# Nanobody replacements against uracil-DNA glycosylase

The target is uracil-DNA glycosylase from Mycoplasmatota.

Target sequence: MKDSWLNILQSEGKKEYFQKIISKLSQAEKEGEIYPEQTKMFRAFEFFQVNQTKVVFLGQDPYPSKGFADGLAFSSMNQKERPKSLQNIFLELKKDYPEVLLKSNSLDNWAKQGVLLLNTQLTVSSGKANSHKNFGWENFIIQVLKEVDKANENVVYVALGNKAYETYLKANIKINKMLRLSHPSPLSYNKSFKDGHLFLKINQRLKELNQQEIDFSTK

Starting nanobody binder, numbered sequentially along the chain: QVQLVESGGGLVQPGGSLRLSCAASGFLGLFTVRSWVRQAPGEGFEWVSSILLSNHVRDGDSAKGRFTTSRDDAKNTLYLQMSNLQPEDTGVYYCATRNLFSDEGEYDSWGQGTQVTVSS

Predicted complex (target, then binder):
Amino acid sequence: MKDSWLNILQSEGKKEYFQKIISKLSQAEKEGEIYPEQTKMFRAFEFFQVNQTKVVFLGQDPYPSKGFADGLAFSSMNQKERPKSLQNIFLELKKDYPEVLLKSNSLDNWAKQGVLLLNTQLTVSSGKANSHKNFGWENFIIQVLKEVDKANENVVYVALGNKAYETYLKANIKINKMLRLSHPSPLSYNKSFKDGHLFLKINQRLKELNQQEIDFSTK
Amino acid sequence: QVQLVESGGGLVQPGGSLRLSCAASGFLGLFTVRSWVRQAPGEGFEWVSSILLSNHVRDGDSAKGRFTTSRDDAKNTLYLQMSNLQPEDTGVYYCATRNLFSDEGEYDSWGQGTQVTVSS
Repeated sequence: MKDSWLNILQSEGKKEYFQKIISKLSQAEKEGEIYPEQTKMFRAFEFFQVNQTKVVFLGQDPYPSKGFADGLAFSSMNQKERPKSLQNIFLELKKDYPEVLLKSNSLDNWAKQGVLLLNTQLTVSSGKANSHKNFGWENFIIQVLKEVDKANENVVYVALGNKAYETYLKANIKINKMLRLSHPSPLSYNKSFKDGHLFLKINQRLKELNQQEIDFSTK
Repeated sequence: QVQLVESGGGLVQPGGSLRLSCAASGFLGLFTVRSWVRQAPGEGFEWVSSILLSNHVRDGDSAKGRFTTSRDDAKNTLYLQMSNLQPEDTGVYYCATRNLFSDEGEYDSWGQGTQVTVSS
């Protein structure tokens, strides 16, 4: 974890709501496996400092199946099976960039370029999607987003679905900094994520902000 | 309860190298920070380095550029690779643990220490 993110975690970790997160995690760990593994829980914060954030993607929670969650939203360490939302992401990515190389289900290459791949719940119980919804993770993530926006005025916030959009609003992120589409899951892909040209729009906004574009290839 | 045992200290000439080990037994919590702390003869305790969540290492001024902190999870062991040792590095080196959210300098557990002596 880079120092500027760790400072946020240490400050928030002293607060009562975060102590409740720790208590609920301890209880959930006694009841079964939790994903991602402990060493990957804060992995989204390992690639760059807070003020180096260029783009934010919000996910909901980690993949609940063993061997999938790698600590980055939408990303997976499973190279044999691609999650359905990630499959839809890659389908639209190829429409925007026909020459893009998609060699892996890991989005580490995006994160290395300043893409914050952040779930609003950093943990999940094995086989139980959304099971940590009420642990208090949202309070922590809202504060993280506030610190990102405070540290850099030129961030592009990707709002995929209503829950991500509402989370940005709770963090006081201005609507004009957002790119809003439906969620890439099979349930909502056809609403506006399909043919939404998200990846072209991200790079167009970055160019307008005098920022280096993102190479959305995977390695 | 966590028990910490340091080893690898000894006598070395100026410019020499040592590798300190700290074996931990017992349960380490999710937010446990492991640290190297040293005490020179007649001096107070000086923070040398810490390993935090995952592989995040923070170095004190004395460690920067000369010492490398690492861990081996299979052996539940913390390491301090020391190079270019000087007489002012002489002291007792301790392994200590604290909660990530406590104030710095308040350690929950301490090892017994290992002596490092740098002299010609």

All structures and outcomes here are computed predictions, not measurements, and real binding may differ.

## R58V + F101E

Is predicted binding preserved with R58V + F101E? No, it is reduced, and the starting design remains the running best. Binder R58 forms a salt bridge with target D3, while F101 lies against target L9, Q10, G13, F18 and I22. The candidate cannot be placed reliably. Losing the charge pair and putting a carboxylate on a largely nonpolar patch could each be responsible.

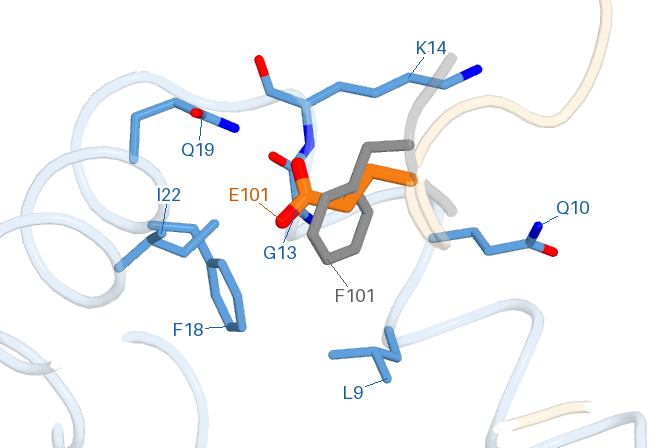
F101E laid onto the earlier pose, with the old side chain gray, the new one orange and target residues, including L9, F18 and I22, blue. Only one of the repeated predictions is pictured each time, with dashes for its possible hydrogen bonds; the text follows the consensus of the predictions, so the two can differ.

## G29A + R98L + L100E

Is G29A + R98L + L100E bad news for predicted binding? Yes, very bad news. Binder G29 and R98 only graze the target, but L100 rests on target L6, L9 and Q10, and its backbone hydrogen-bonds to Q10. No dependable pose emerges for the candidate. Burying a charge at position 100 is a plausible cause, though the replacements are not separated here.

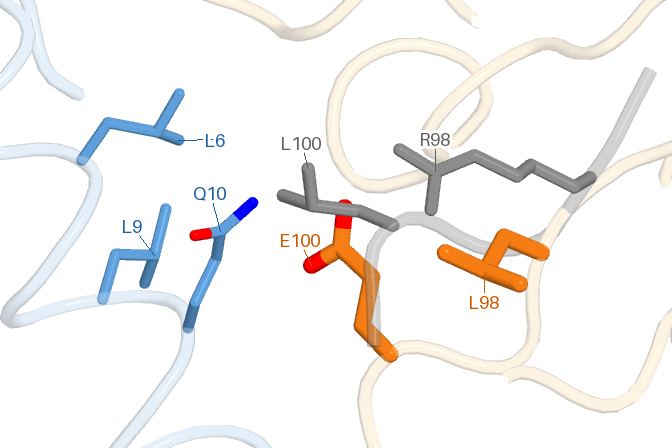
L100E and R98L, with target L6, L9 and Q10.

## L30F + L53Q

Does L30F + L53Q loosen the binder's hold? No, the modelled hold is about the same, and the running best stays. F30 keeps leucine's packing against target Q38 and M41 and reaches L25 and E29, but loses the backbone hydrogen bond to Q38. Position 53 moves from target F42 to Q38, and binder S54 loses its bond to target E46. Gains and losses may cancel.

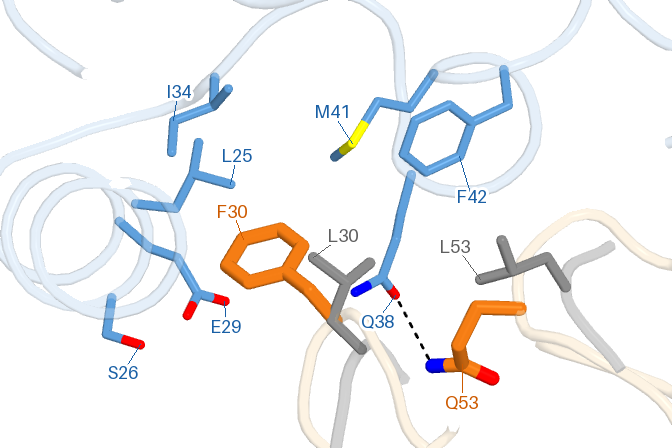
L30F and L53Q, with target L25, E29, Q38, M41 and F42.

## L100H

Does L100H reduce the expected affinity? Yes, sharply. Leucine's fit against target L6, L9 and Q10 gives way to a complex with no reliable arrangement. This lone replacement shows that position 100 matters, probably because the target's leucines suit an aliphatic neighbour better than a polar ring.

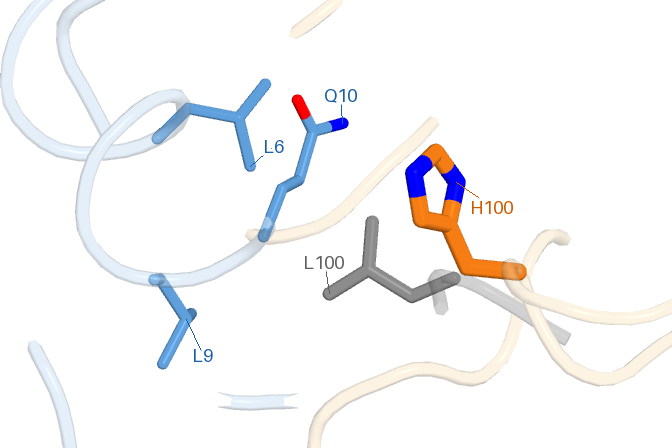
L100H, with target L6, L9 and Q10.

## L30Y + H56Y + R58K

If the binder carries L30Y + H56Y + R58K, does binding get stronger? No, it is predicted to stay about the same, so the candidate is not kept. Y30 adds packing on target L25 and a hydrogen bond to E29. Y56 keeps histidine's bond to target D3 and reaches L6, but drops the bond to the M1 backbone. K58, though still positive, loses the salt bridge to target D3, perhaps offsetting the new contacts.

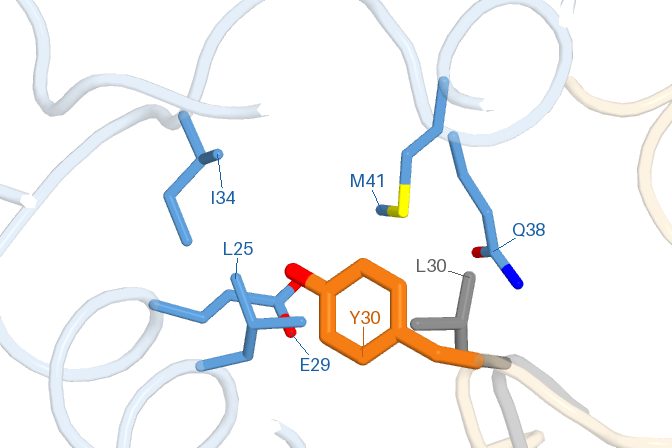
L30Y, with target L25, E29, Q38 and M41.

## L30T + S54F + D103E

Is predicted binding preserved with L30T + S54F + D103E? Preserved and improved, making this the running best. T30 gives up leucine's contacts with target Q38, but packs against L25 and M41 and hydrogen-bonds to E29, a mixed site suited to threonine's methyl and hydroxyl. F54 trades serine's bond to target E46 for packing on Q38. D103 only brushes target K14, and E103 has no lasting partner. Binder F27 also gains contact with target E29 and K30. No single replacement can take the credit.

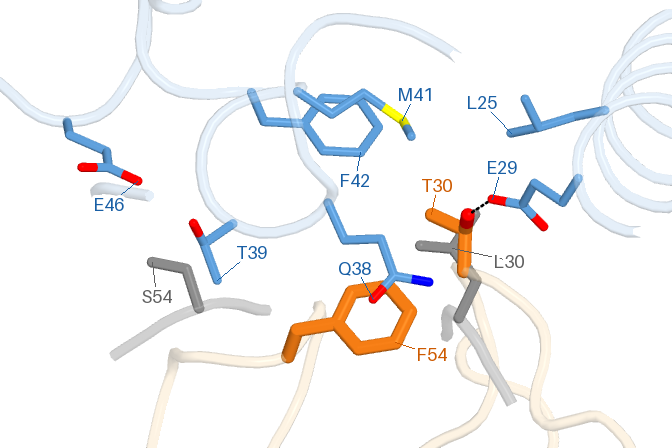
L30T and S54F, with target L25, E29, Q38, M41 and E46.

## H56Y

Is H56Y bad news for predicted binding? No, it is good news, and it joins the running best. Both rings lie against target M1 and E46, but tyrosine exchanges histidine's hydrogen bond to the M1 backbone for one to E46. Binder N55 also gains a bond to that glutamate. In this background, tyrosine's longer reach probably places its hydroxyl well for the carboxylate.

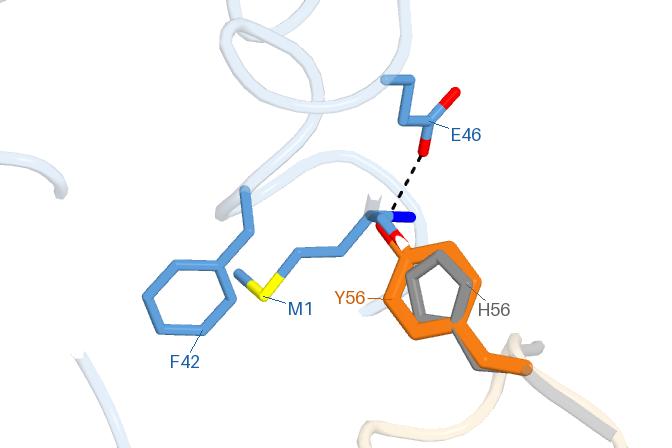
H56Y, with target M1, F42 and E46.

## T30R + L52F + F54S

Does T30R + L52F + F54S weaken the binder's hold? Yes, the modelled hold is greatly reduced. R30 forms a salt bridge with target E29 and reaches I34 and the P36 backbone. F52 stays on target L6, and S54 swaps packing on target Q38 for bonds to E46 and the T39 backbone. Meanwhile, binder F27 loses target S26 and K30, and binder L53 loses target M1. The new polar contacts may come at the expense of packing elsewhere, but they do not readily explain so large a drop.

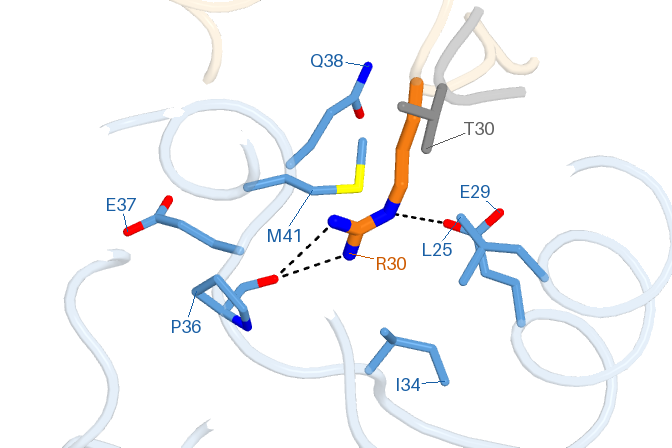
T30R, with target L25, E29, I34, P36 and Q38.

## R58Y

Does R58Y reduce the expected affinity? Yes, it does. Tyrosine finds target L6 and hydrogen-bonds to Q10, but abandons arginine's salt bridge with D3. Contacts shift elsewhere too, with binder F27 leaving target S26 and K30. The charge pair and the arrangement accompanying it seem worth more than the new contacts.

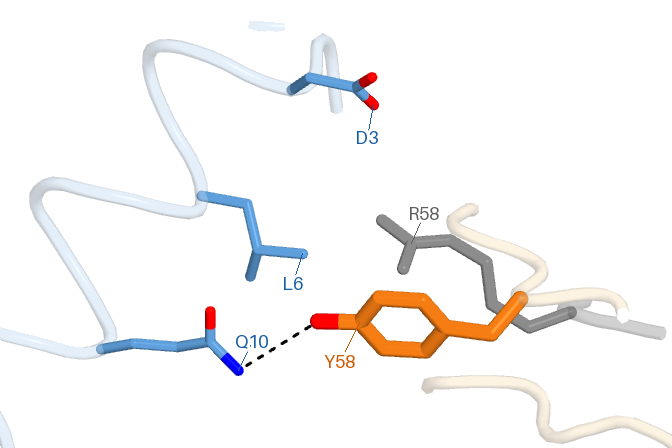
R58Y, with target D3, L6 and Q10.

## R98S

If the binder carries R98S, does binding get stronger? No, predicted binding stays about the same, and the running best is unchanged. Neither arginine nor serine at this CDR3 position touches the target consistently, which may explain the indifference. Elsewhere, binder T30 gains a bond to target Q38, while binder F27 loses target S26.

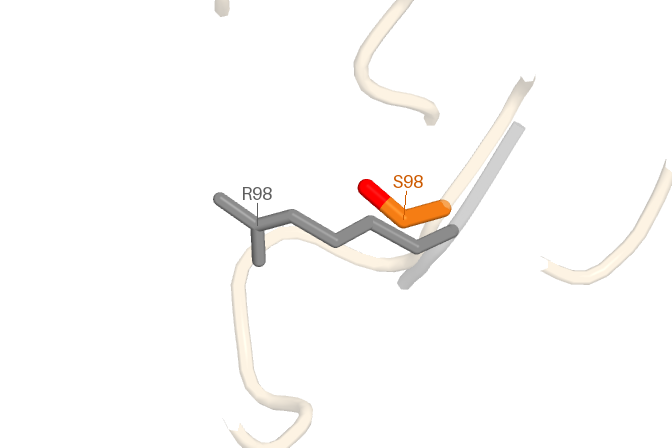
R98S, with no target residue close enough to draw.

## V57I

Is predicted binding preserved with V57I? Yes, essentially preserved, and the running best keeps valine. Although its CDR2 neighbours engage the target, position 57 makes no steady contact with either side chain, so the extra carbon probably has little to act on.

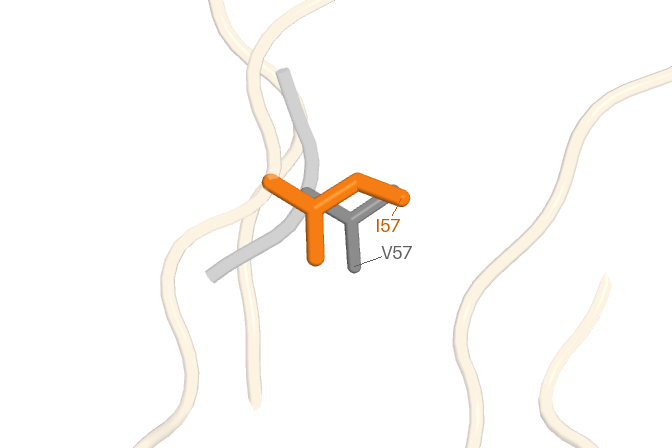
V57I, with no target residue near enough to show.

## R98S + E104P

Is R98S + E104P bad news for predicted binding? No, it is good news, and both replacements enter the running best. Neither position holds a target contact before or after, but binder L100 gains a backbone hydrogen bond to target Q10. Since R98S alone changes little, E104P appears to make the difference, by itself or together with serine. Proline may steady CDR3 by restricting its backbone, though the contacts cannot establish that.

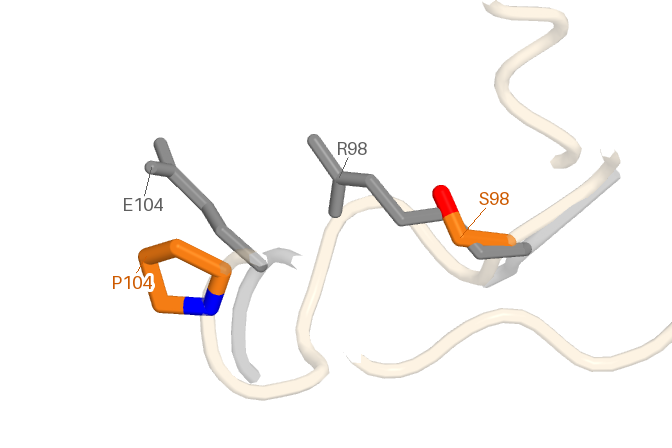
R98S and E104P, with no target residue close enough to draw.

## F101Y

Does F101Y loosen the binder's hold? Yes, the modelled hold is far weaker. Tyrosine keeps target G13 and I22, but leaves L9, Q10 and F18 for K14 and a hydrogen bond to Q19. Binder L100 also loses its backbone bond to target Q10. The added hydroxyl seems to draw the ring out of its nonpolar seat toward a polar partner.

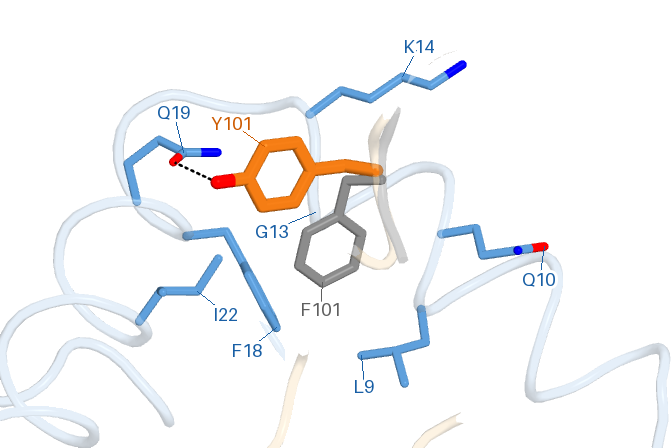
F101Y, with target L9, Q10, K14, F18 and Q19.

## F27W + F54L + N55Y

Does F27W + F54L + N55Y reduce the expected affinity? Yes, it lowers it. Position 27 leaves target S26, E29 and K30 for Q38, and binder T30 loses its contacts with target L25, E29 and M41. L54 still meets target Q38 and adds T39, while Y55 touches T39 without asparagine's bond to its backbone. CDR1 coming away from the target helix may matter, but no replacement is isolated.

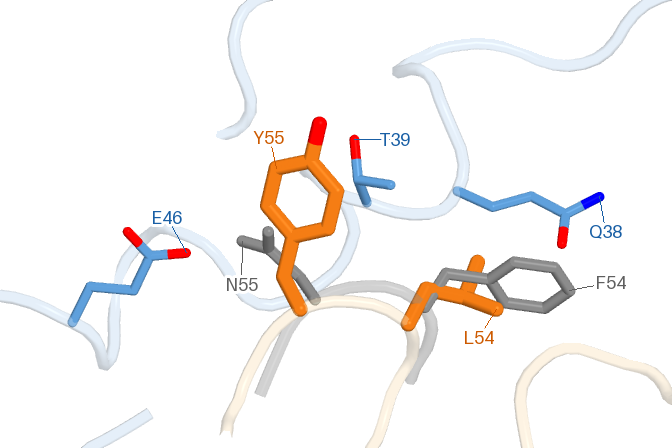
N55Y and F54L, with target Q38, T39 and E46.

## F54N + Y56V

If the binder carries F54N + Y56V, does binding get stronger? No, it is predicted to weaken instead. N54 leaves target Q38 and hydrogen-bonds to E46 and the F42 backbone. The short V56 keeps target M1 but no longer reaches E46, and binder N55 loses target T39. A bond to E46 from another position apparently cannot make up for these losses.

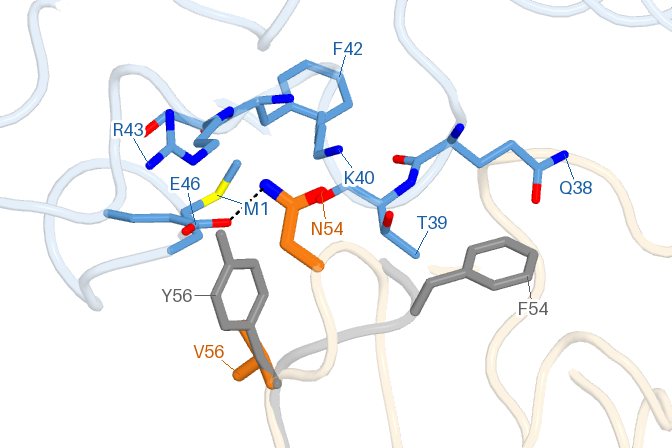
F54N and Y56V, with the old binder laid onto the new pose beside target M1, Q38, T39, F42 and E46.

## Y56F

Is predicted binding preserved with Y56F? No, it is reduced. Phenylalanine lies against target M1 and E46 as tyrosine does, but cannot hydrogen-bond to E46. Because only the hydroxyl is removed, this is good evidence that its bond contributes to the value of Y56.

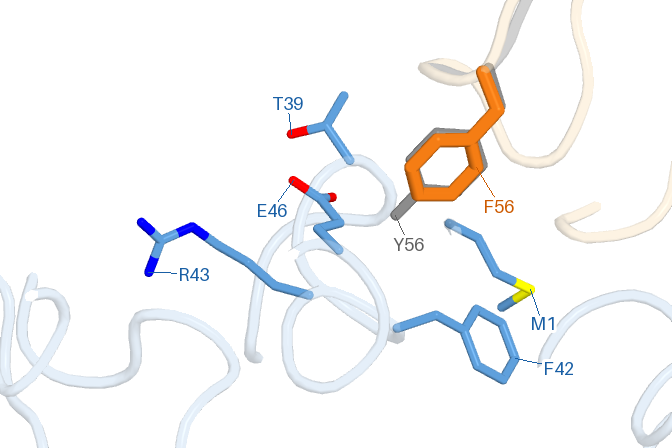
Y56F, with target M1, F42 and E46.

## T30S + F101V

Is T30S + F101V bad news for predicted binding? Yes, very bad news. S30 keeps the hydrogen bonds to target E29 and Q38 but, lacking threonine's methyl, loses L25 and M41. V101 reaches only target G13 and K14, leaving L9, Q10, F18 and I22. Binder F54 also takes over from L53 on target M1, L9 and F42. Both replacements remove nonpolar packing, and either could drive the decline.

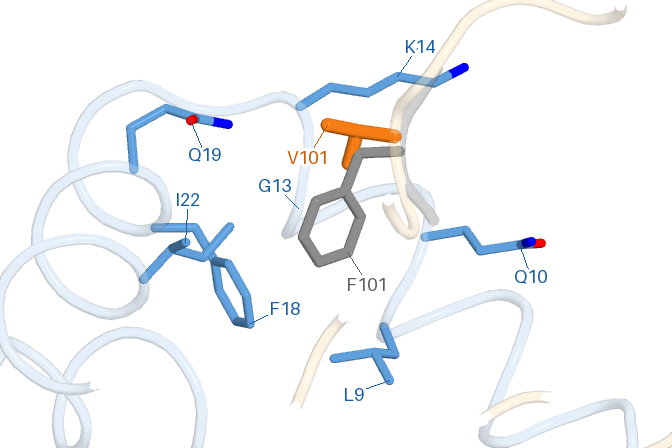
F101V, with target L9, G13, K14, F18 and I22.

## F31E + L53M + Y56F

Does F31E + L53M + Y56F weaken the binder's hold? Yes, the modelled hold is much reduced. In the running best, F31 sits among target F18, I22, L25 and F42, L53 covers target M1, L9 and F42, and Y56 bonds to target E46. The candidate has no trustworthy placement. Y56F is already unfavourable alone, and a charge in the hydrophobic site of F31 probably adds to the cost. The part played by L53M is unknown.

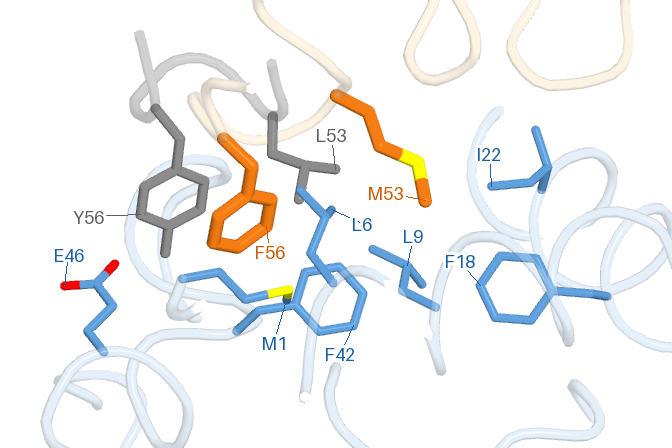
Y56F and L53M, with target M1, L9, F42 and E46.

## The final design and what the target wants

The best design overall carries L30T + S54F + H56Y + R98S + D103E + E104P. Its predicted binding is far better than that of the starting design, and its interface is modelled with confidence.

Final sequence: QVQLVESGGGLVQPGGSLRLSCAASGFLGTFTVRSWVRQAPGEGFEWVSSILLFNYVRDGDSAKGRFTTSRDDAKNTLYLQMSNLQPEDTGVYYCATSNLFSEPGEYDSWGQGTQVTVSS

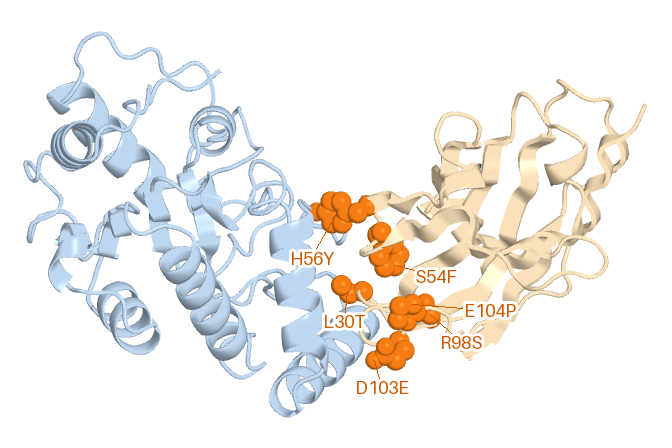
The whole final complex, with the target pale blue, the binder pale orange and the side chains that differ from the start as orange spheres.

The predictions favour a hydrophobic core: binder L100 against target L9 and Q10, an unmodified phenyl ring at 101 against target L9, G13, F18 and I22, and binder F31 and L53 on the adjoining surface around target F42.

Around that core, they favour side chains matched to polar partners. Binder T30 combines packing on target L25 and M41 with bonds to E29 and Q38. Y56 offers a ring to target M1 and a hydroxyl to E46, and R58 pairs with target D3. Binder F27, F54 and N55 complete the rim, though none is varied alone, and P104 alongside S98 appears to help indirectly.

The predictions argue against charged or polar side chains in the core, against shrinking F101 or giving it a hydroxyl, and against removing the hydroxyl of Y56. They also give little reason to add hydrogen bonds at the cost of existing packing.